# Mutations in a nanobody designed against a Paenibacillus helix-turn-helix protein

Target, a helix-turn-helix protein from Paenibacillus: MTKDKNSTTTIDQDHPALLSAPIVLGRYLRKIREDKGYSYRQASDVTDISHSYIKNVENGIDPRSQKEIIIQTDKLQKFARGYEIPYETLLEKAGIVKKAQPEISDEERNVIFISRLEQLIEENSISILKLAKKTEISMEQITEILEGTAKASIEDIYSLAAALKVTPDYLAGYAADKKGFHPDTPELNELLSFINGAGVQLYGKPLSKEDKGKIIAAVKVIFSDASQRQMEEK

Starting nanobody (residues numbered sequentially along the chain): EVQLVESGGGLVQPGGSLRLSCTASGMIDSILSMGWYRQAPGNQRELAATIYRGGKTYYADSVKGRFTISRDKNTVYLQMNSLKPEDTAVYYCHLSTRDRDGWFRKYWGQGTQVTVSS

Structure prediction before any mutation:
């Protein structure tokens, strides 16, 4: 698939920094599967994703439509669980989130996570026992996470974030704001700026100024509602 | 009651060294981590170094390679070498625990001043 670039900056079209997010994600997932020695069927067994979908995601392109595959977050969670890799890494590779800080080591990110977890436990005035009940994570596992002897799973991070009313991106150390893509975050502002920009099209037709305004308002409502649902679950 | 007593702060010239210590006393059920935060004037308190019960250590980038944290039972030490004026701050010992009732508790020392100036 050939990407059309309208940049005024001259950049080598084969440069790795110009690869689309679906291609970057697909290459990353292929490497993980191959490093683990999985066939597509074995990968399907551990992820609960069809083997044909896995192959298409790795290639980044739907072979029927010849369009790039836009992967849904529920599929990213399945890959993360099945391949035992951090969900936040997949969100980053998929272009859904930006790194909170460049070149933070896995160790530094885990300490940020522990520090944020400690702060949120204090702010919410919640015991580790009650937190364990809300998240269905054992009290021993939460203790091991806090003492640095166990790594939180992606499901643990998601459950803890929901119980403590923050986004998983904030808890994991990627977002600076507790609500993640709230309207005041750089990531949401970049999305809104893209929609408002000249040349944005829907089904091949340019959007009117009025339609852009309606879409921007709807995006703000959807992000606000989605953030609230995640914070209020269990 | 749990108490943290810091020592070892003071005035030192750039390039010098100091060794901080902090002893936790009282009924301590389960230690999760011990460490050092610091707060320079006009800044928020930031984590400088911590050591977790499992033995894993963390250092802020600004002190990595110059500071070494270690723990012997209820005492944590911070060896600070190659000190810079930017290291000037109040250094607070911290202790994170889980008590018998399942509550997370964080304890702070009173702070010890470290001043690095010529």
């Amino acid at each position: 698939m050939t990407k059309d670039k309208n940049s005024t900056t001259t950049i080598d079209q084969d440069h790795p920094a110009l690869l689309s997010a679906p291609i970057v994600l697909g290459r990353y997932l292929r490497k993980i599967r191959e490093d683990k020695g999985y066939s597509y069927r074995q990968a399907s067994d551990v992820t609960d994703i069809s083997h044909s979908y896995i192959k298409n995601v790795e290639n980044g392109i739907d072979p029927r439509s010849q369009k790039e595959i836009i992967i849904q977050t529920d599929k990213l969670q399945k890959f993360a669980r099945g391949y035992e890799i951090p969900y936040e890494t997949l969100l980053e590779k998929a272009g859904i989130v930006k790194k909170a800080q460049p070149e933070i080591s896995d160790e530094e990110r885990n300490v940020i996570f522990i520090s944020r977890l400690e702060q949120l436990i204090e702010e919410n005035s919640i015991s580790i026992l009650k937190l364990a009940k809300k998240t269905e994570i054992s009290m021993e596992q939460i203790t091991e996470i806090l003492e640095g002897t166990a790594k939180a799973s992606i499901e643990d991070i998601y459950s803890l974030a929901a119980a403590l009313k923050v986004t998983p991106d904030y808890l994991a150390g990627y977002a600076a704001d507790k609500k993640g893509f709230h309207p005041d975050t750089p990531e949401l502002n970049e999305l809104l700026s893209f929609i408002n920009g000249a040349g944005v099209q829907l089904y091949g037709k340019p959007l009117s100024k009025e339609d852009k305004g309606k879409i921007i308002a709807a995006v703000k409502v959807i992000f606000s509602d989605a953030s609230q649902r995640q914070m209020e679950e269990k | 009651e749990v108490q943290l007593v810091e020592s070892g702060g003071g005035l030192v010239q750039p390039g010098g060294s100091l060794r901080l210590s902090c002893t936790a006393s009282g009924m301590i059920d389960s230690i999760l981590s011990m460490g050092w935060y610091r707060q320079a004037p006009g800044n928020q308190r930031e984590l400088a170094a911590t050591i977790y019960r499992g033995g894993k250590t963390y250092y802020a980038d600004s002190v990595k390679g110059r500071f070494t944290i270690s723990r012997d039972k209820n005492t944590v030490y911070l060896q600070m070498n190659s000190l810079k004026p930017e290291d000037t701050a109040v250094y607070y010992c911290h202790l994170s625990t889980r008590d018998r009732d399942g509550w997370f508790r964080k304890y702070w020392g009173q702070g010890t001043q470290v001043t690095v100036s010529s």

All structures and outcomes here are computed, with binding judged from predicted interfaces rather than measured.

## Gly102 to Pro

Mutating binder Gly102 to Pro is expected to hurt binding relative to the starting design, which remains the baseline. This CDR3 glycine forms a backbone hydrogen bond with target Ile128, whereas the mutant cannot be placed reliably. Proline lacks an amide hydrogen and restricts the backbone, so it may be incompatible with this pairing.

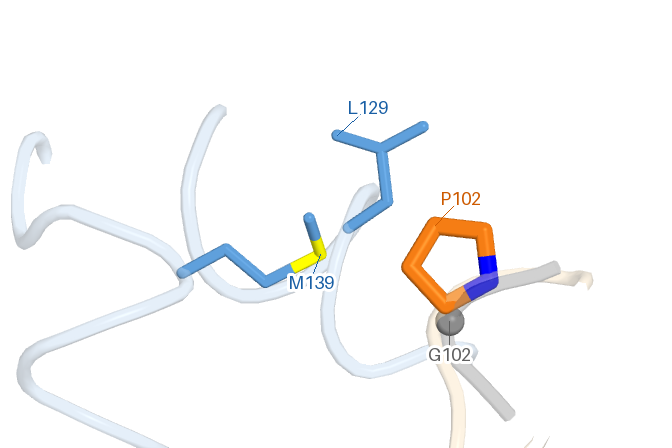
Overlay of Gly102 to Pro near target Leu129 and Met139, with the old side chain gray, the new one orange and target residues blue. Here and below, any dashes link polar atoms that lie close in one sampled model; the text counts only contacts that most of the models share.

## Arg53 to Ser and Gly54 to Tyr

The CDR2 double mutant, Arg53 to Ser with Gly54 to Tyr, scores below the baseline and is dropped. Binder Arg53 rests against target Glu147 and forms a salt bridge with it, while Gly54 grazes target Glu147 and Thr149. The mutant's binding mode is uncertain. A tyrosine ring may crowd this spot, but the two mutations cannot be assessed separately.

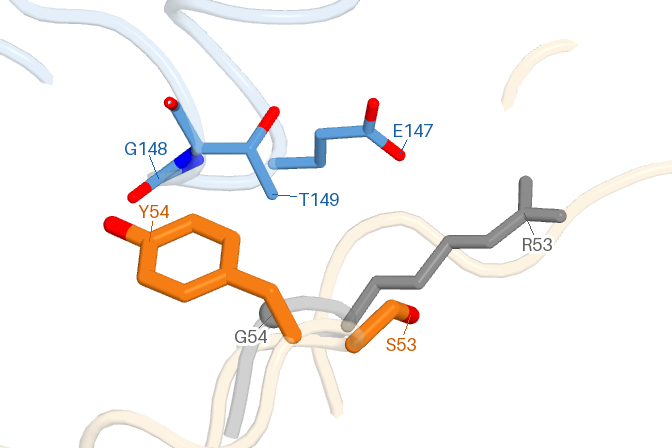
Overlay of Arg53 to Ser and Gly54 to Tyr beside target Glu147, Gly148 and Thr149.

## Trp103 to Arg

With Trp103 changed to Arg, the design ranks lower and the baseline stands. The CDR3 tryptophan lies across target Ser125, Ile126 and Ser127, and no dependable pose emerges for the mutant. A charged side chain is plausibly a poor substitute for a hydrophobic one on this uncharged stretch.

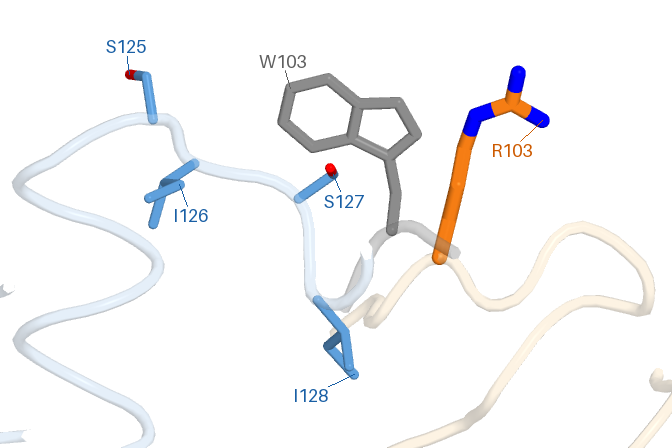
Overlay of Trp103 to Arg along target Ser125 to Ile128.

## Ser33 to Arg

The modelled interface improves greatly when Ser33 becomes Arg, and this mutant is the new baseline. The CDR1 serine hardly reaches Glu118 on a target helix, but arginine is long enough to form a salt bridge with it. The binder also shifts, gaining a hydrogen bond from its Ser30 to target Glu147 and contact between its Lys56 and target Gly148. The benefit probably reflects both the new charge pair and this repositioning.

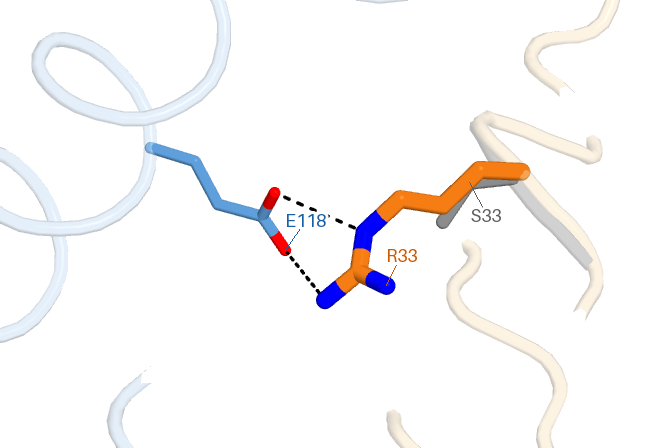
Overlay of Ser33 to Arg next to target Glu118.

## Tyr52 to Arg

Replacing Tyr52 with Arg is predicted to destabilize the complex severely, so it is not kept. In the baseline, this CDR2 ring sits against Ile114 on a target helix. The mutant has no well-defined placement, which suggests that the nonpolar isoleucine is better covered by a ring than by a flexible, charged chain.

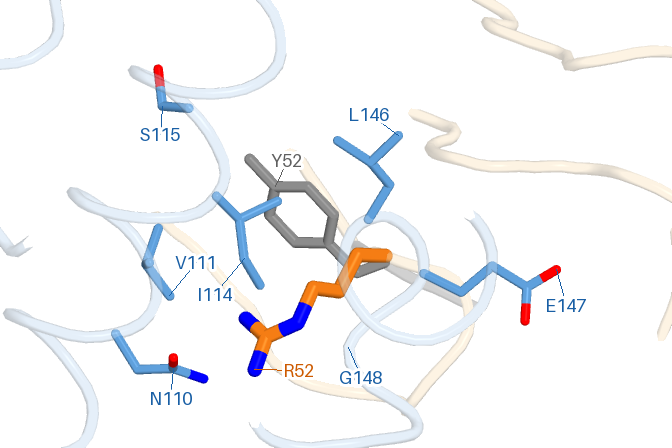
Overlay of Tyr52 to Arg among target residues including Val111, Ile114 and Glu147.

## Lys106 to Ala

The Lys106 to Ala mutant scores far below the baseline and is discarded. This CDR3 lysine now lies against target Glu122 in a salt bridge, and the alanine mutant cannot be docked with confidence. Alanine removes length and polarity along with charge, so the result does not show that the salt bridge itself is needed.

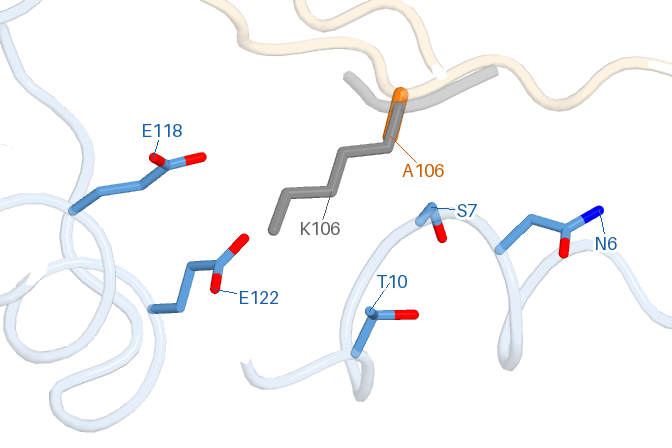
Overlay of Lys106 to Ala near target Glu118 and Glu122.

## Asp101 to Thr

Changing Asp101 to Thr ranks the design much lower, leaving the baseline as it is. The CDR3 aspartate only brushes target Ser127 and Leu129, and the mutant's pose is unresolved. Such marginal contacts do not explain the loss, although a β-branched residue might disturb the loop's shape.

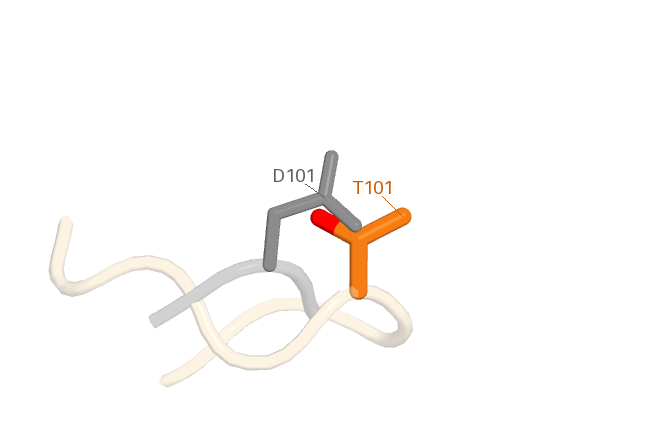
Close-up of Asp101 to Thr, with no target residue near enough to be drawn.

## Arg98 to Leu and Arg100 to Trp

Together, Arg98 to Leu and Arg100 to Trp in CDR3 are expected to hurt binding badly, and neither is retained. Binder Arg98 lies along target Ile128, Met139 and Thr143 and hydrogen-bonds to the threonine, while Arg100 just skims target Met139. No reliable complex is predicted for the mutant. Leucine cannot supply that hydrogen bond, but the bulky tryptophan could also be responsible.

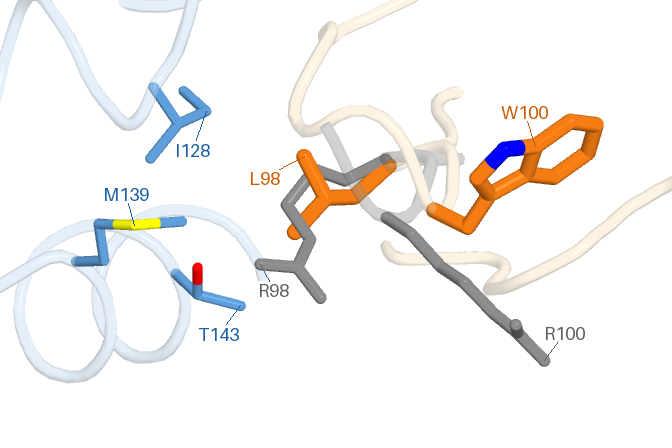
Arg98 to Leu and Arg100 to Trp with target Ile128, Met139 and Thr143.

## Gly54 to Ala and Tyr58 to Leu

The modelled interface deteriorates sharply with Gly54 to Ala and Tyr58 to Leu, so the baseline is unchanged. In CDR2, Gly54 now makes a backbone hydrogen bond with target Glu147, and Tyr58 contacts target His15, Pro16 and Val111. The mutant's position is uncertain. Alanine may strain a backbone suited to glycine, leucine may cover too little surface, or both.

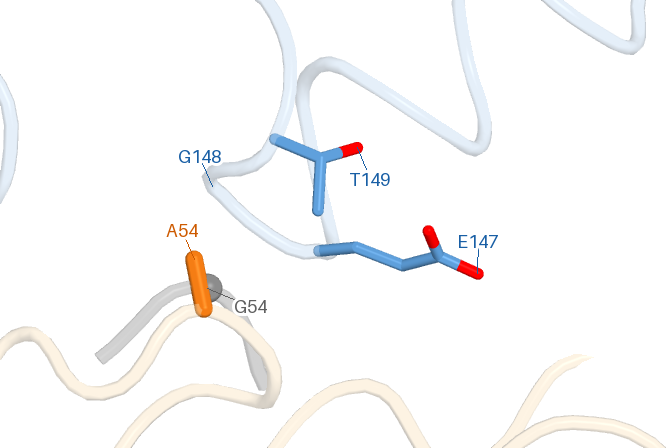
Gly54 to Ala beside target Glu147, Gly148 and Thr149.

## Gly102 to Asp

Aspartate in place of Gly102 scores below the baseline and is set aside. It preserves the backbone hydrogen bond to target Ile128 and adds contact with target Met139, but the binder moves. Binder Tyr52 and Tyr58 gain contacts with target Gly148 and Glu108, respectively, while binder Asp61 comes close to the like-charged Glu108. The hydrogen bonds from binder Ser30 and Gly54 to target Glu147 disappear, as does the contact of binder Lys56 with target Gly148. These distant costs appear to outweigh the gains.

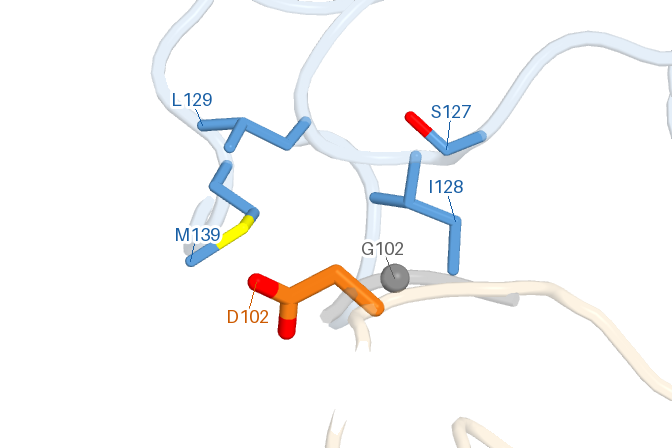
Gly102 to Asp with target Ser127, Ile128, Leu129 and Met139.

## Arg53 to Gly and Lys56 to Leu

Combining Arg53 to Gly with Lys56 to Leu in CDR2 is predicted to stabilize the complex, and both enter the baseline. In a shifted pose, binder position 53 gives up its packing and salt bridge with target Glu147 but keeps their backbone hydrogen bond. Binder Leu56 contacts target Glu107 and Val111, where lysine touched Val111 and Gly148. Leucine should suit the nonpolar valine, though neither mutation can be credited alone. The salt bridge is evidently dispensable in this combination.

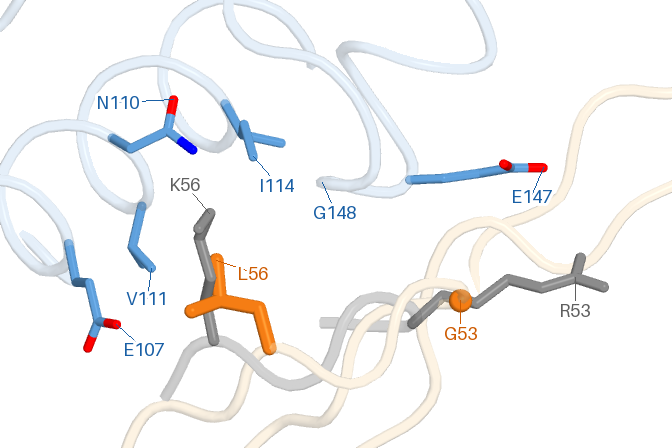
Arg53 to Gly and Lys56 to Leu with target residues including Glu107, Val111 and Glu147.

## Arg33 to Tyr and Tyr58 to Ile

The mutant carrying Arg33 to Tyr and Tyr58 to Ile ranks far lower and is not pursued. Binder Tyr33 still rests on target Glu118, but a neutral hydrogen bond replaces the salt bridge. Binder Ile58 keeps the contact with target Val111. New framework contacts, from Tyr37 and Arg45 to target Ile11 and from Leu47 to target His15, do not compensate. The lost charge pair is a likely cause, although removing the ring at 58 may contribute.

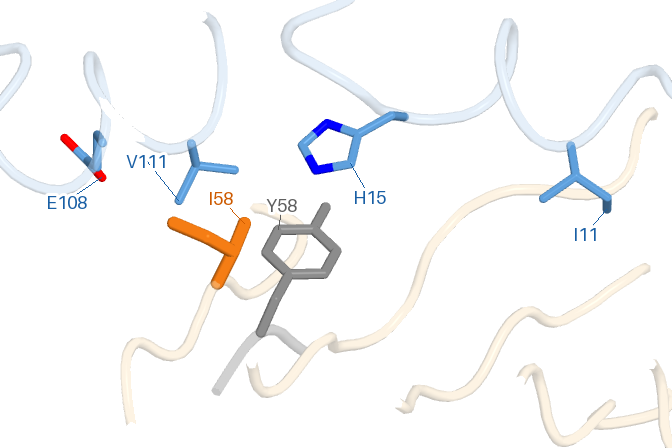
Tyr58 to Ile with target Ile11, His15, Glu108 and Val111.

## Asp101 to Gly and Lys106 to Glu

Asp101 to Gly with Lys106 to Glu scores about level with the baseline, which is retained. Binder position 101 stays in marginal contact with target Leu129. At binder position 106, the salt bridge with target Glu122 gives way to two neighboring negative charges. Unless the glycine offsets a loss, that bridge contributes little, and the contacts leave the earlier alanine result unexplained.

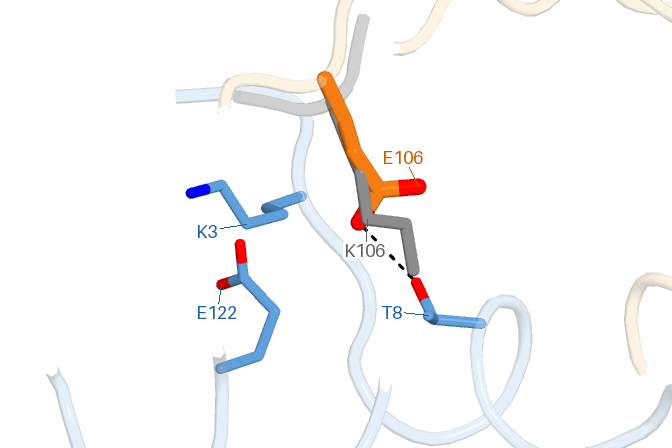
Lys106 to Glu near target Lys3, Thr8 and Glu122.

## Trp103 to Leu

Mutating Trp103 to Leu is expected to make little difference, and the baseline keeps tryptophan. Leucine contacts only target Ser127, whereas the larger ring also covers target Ser125 and Ile126. Considered alongside the arginine mutant, this suggests that hydrophobic character matters more here than size.

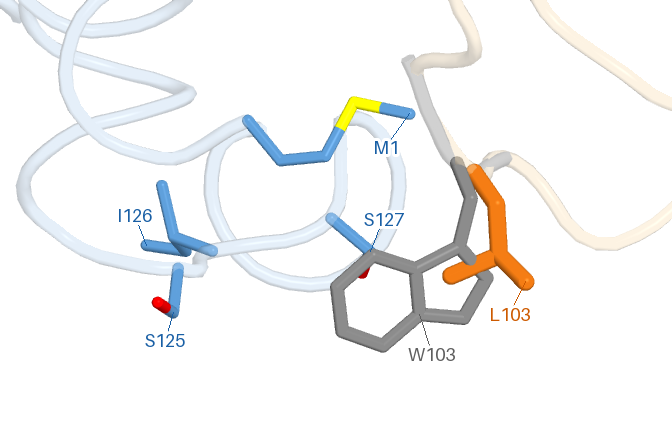
Trp103 to Leu near target Ser125, Ile126 and Ser127.

## Ser96 to Lys

Ser96 to Lys ranks higher and becomes part of the baseline. This CDR3 serine scarcely meets target Glu118, while lysine lies against it and forms salt bridges with both Glu118 and Glu122. These target glutamates are one helical turn apart, so a long cationic chain plausibly benefits from reaching both. Binder Leu56 also gains contact with target Asn110, and binder Phe104 takes over from Leu32 against target Leu146.

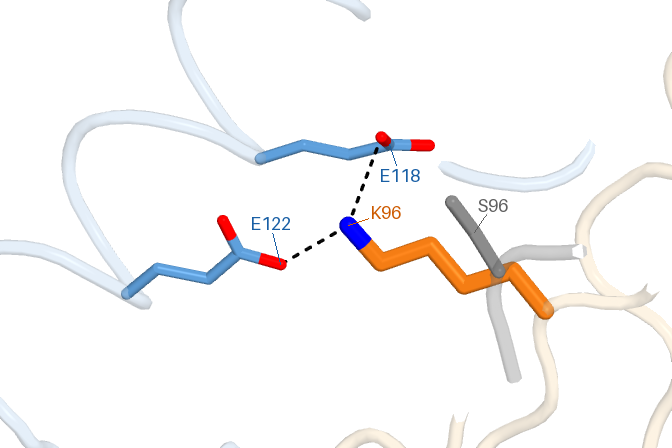
Ser96 to Lys with target Glu118 and Glu122.

## Gly53 to Ser and Lys106 to Asp

With Gly53 to Ser and Lys106 to Asp, the modelled interface improves, and both are carried forward. Binder Ser53 keeps the backbone hydrogen bond to target Glu147 and adds packing against it. Binder Lys106, by now only grazing target Glu122, is replaced by a like charge near that glutamate. Binder Lys96 also loses its salt bridge to target Glu118. The serine's packing may help, but the contacts do not clearly account for the gain, and neither mutation is isolated.

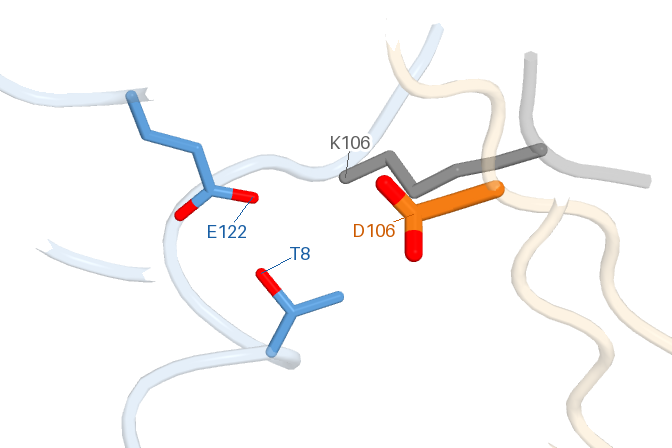
Lys106 to Asp near target Thr8 and Glu122.

## Gly102 to Arg

Arginine at Gly102 is predicted to destabilize the complex and is not adopted. The backbone hydrogen bond to target Ile128 persists, the side chain adds packing against target Ile128, Leu129 and Met139, and binder Leu32 regains target Leu146. These added contacts do not explain the decline. Since proline and aspartate also rank lower, the loop may depend on glycine's backbone freedom.

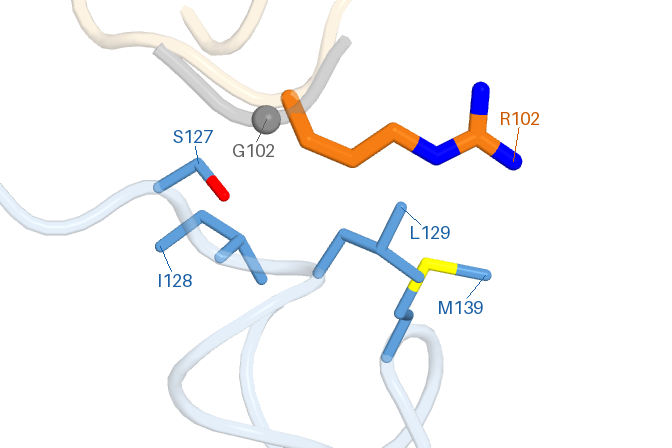
Gly102 to Arg with target Ser127, Ile128, Leu129 and Met139.

## Final design and target preferences

The best design differs from the start by Ser33 to Arg, Arg53 to Ser, Lys56 to Leu, Ser96 to Lys and Lys106 to Asp. It ranks far higher than the start, and its interface is predicted with confidence.

Final sequence: EVQLVESGGGLVQPGGSLRLSCTASGMIDSILRMGWYRQAPGNQRELAATIYSGGLTYYADSVKGRFTISRDKNTVYLQMNSLKPEDTAVYYCHLKTRDRDGWFRDYWGQGTQVTVSS

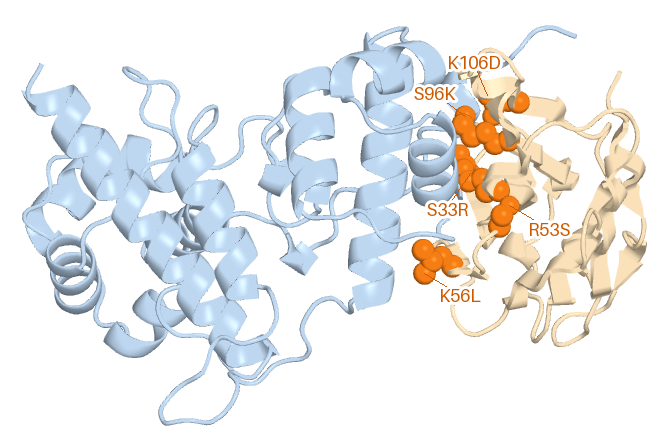
The whole final complex, with the target pale blue, the binder pale orange and side chains that differ from the start as orange spheres.

The predictions favor long, positive side chains at binder positions 33 and 96, paired with target Glu118 and Glu122. Positive charge is not required at binder positions 53 or 106, and Asp106 is tolerated close to target Glu122.

They also favor nonpolar cover for the target helix bearing Val111 and Ile114, supplied by binder Tyr52, Leu56 and Tyr58, although the evidence for the last two comes from double mutants. Binder position 103 prefers a hydrophobic residue, tryptophan or leucine, against target Ser127. Binder Phe104, never mutated, rests among target Glu118, Ile121, Glu122, Ile128 and Leu146, and binder Arg98 combines packing with a hydrogen bond to target Thr143.

Backbone hydrogen bonds join binder Ser53 and Gly54 to target Glu147, and binder Gly102 to target Ile128. The models favor keeping glycine at 102 and, less certainly, at 54. Within the binder, they argue against arginine at 52 or 103, threonine at 101 and alanine at 106, and against replacing Gly102 merely to add contacts.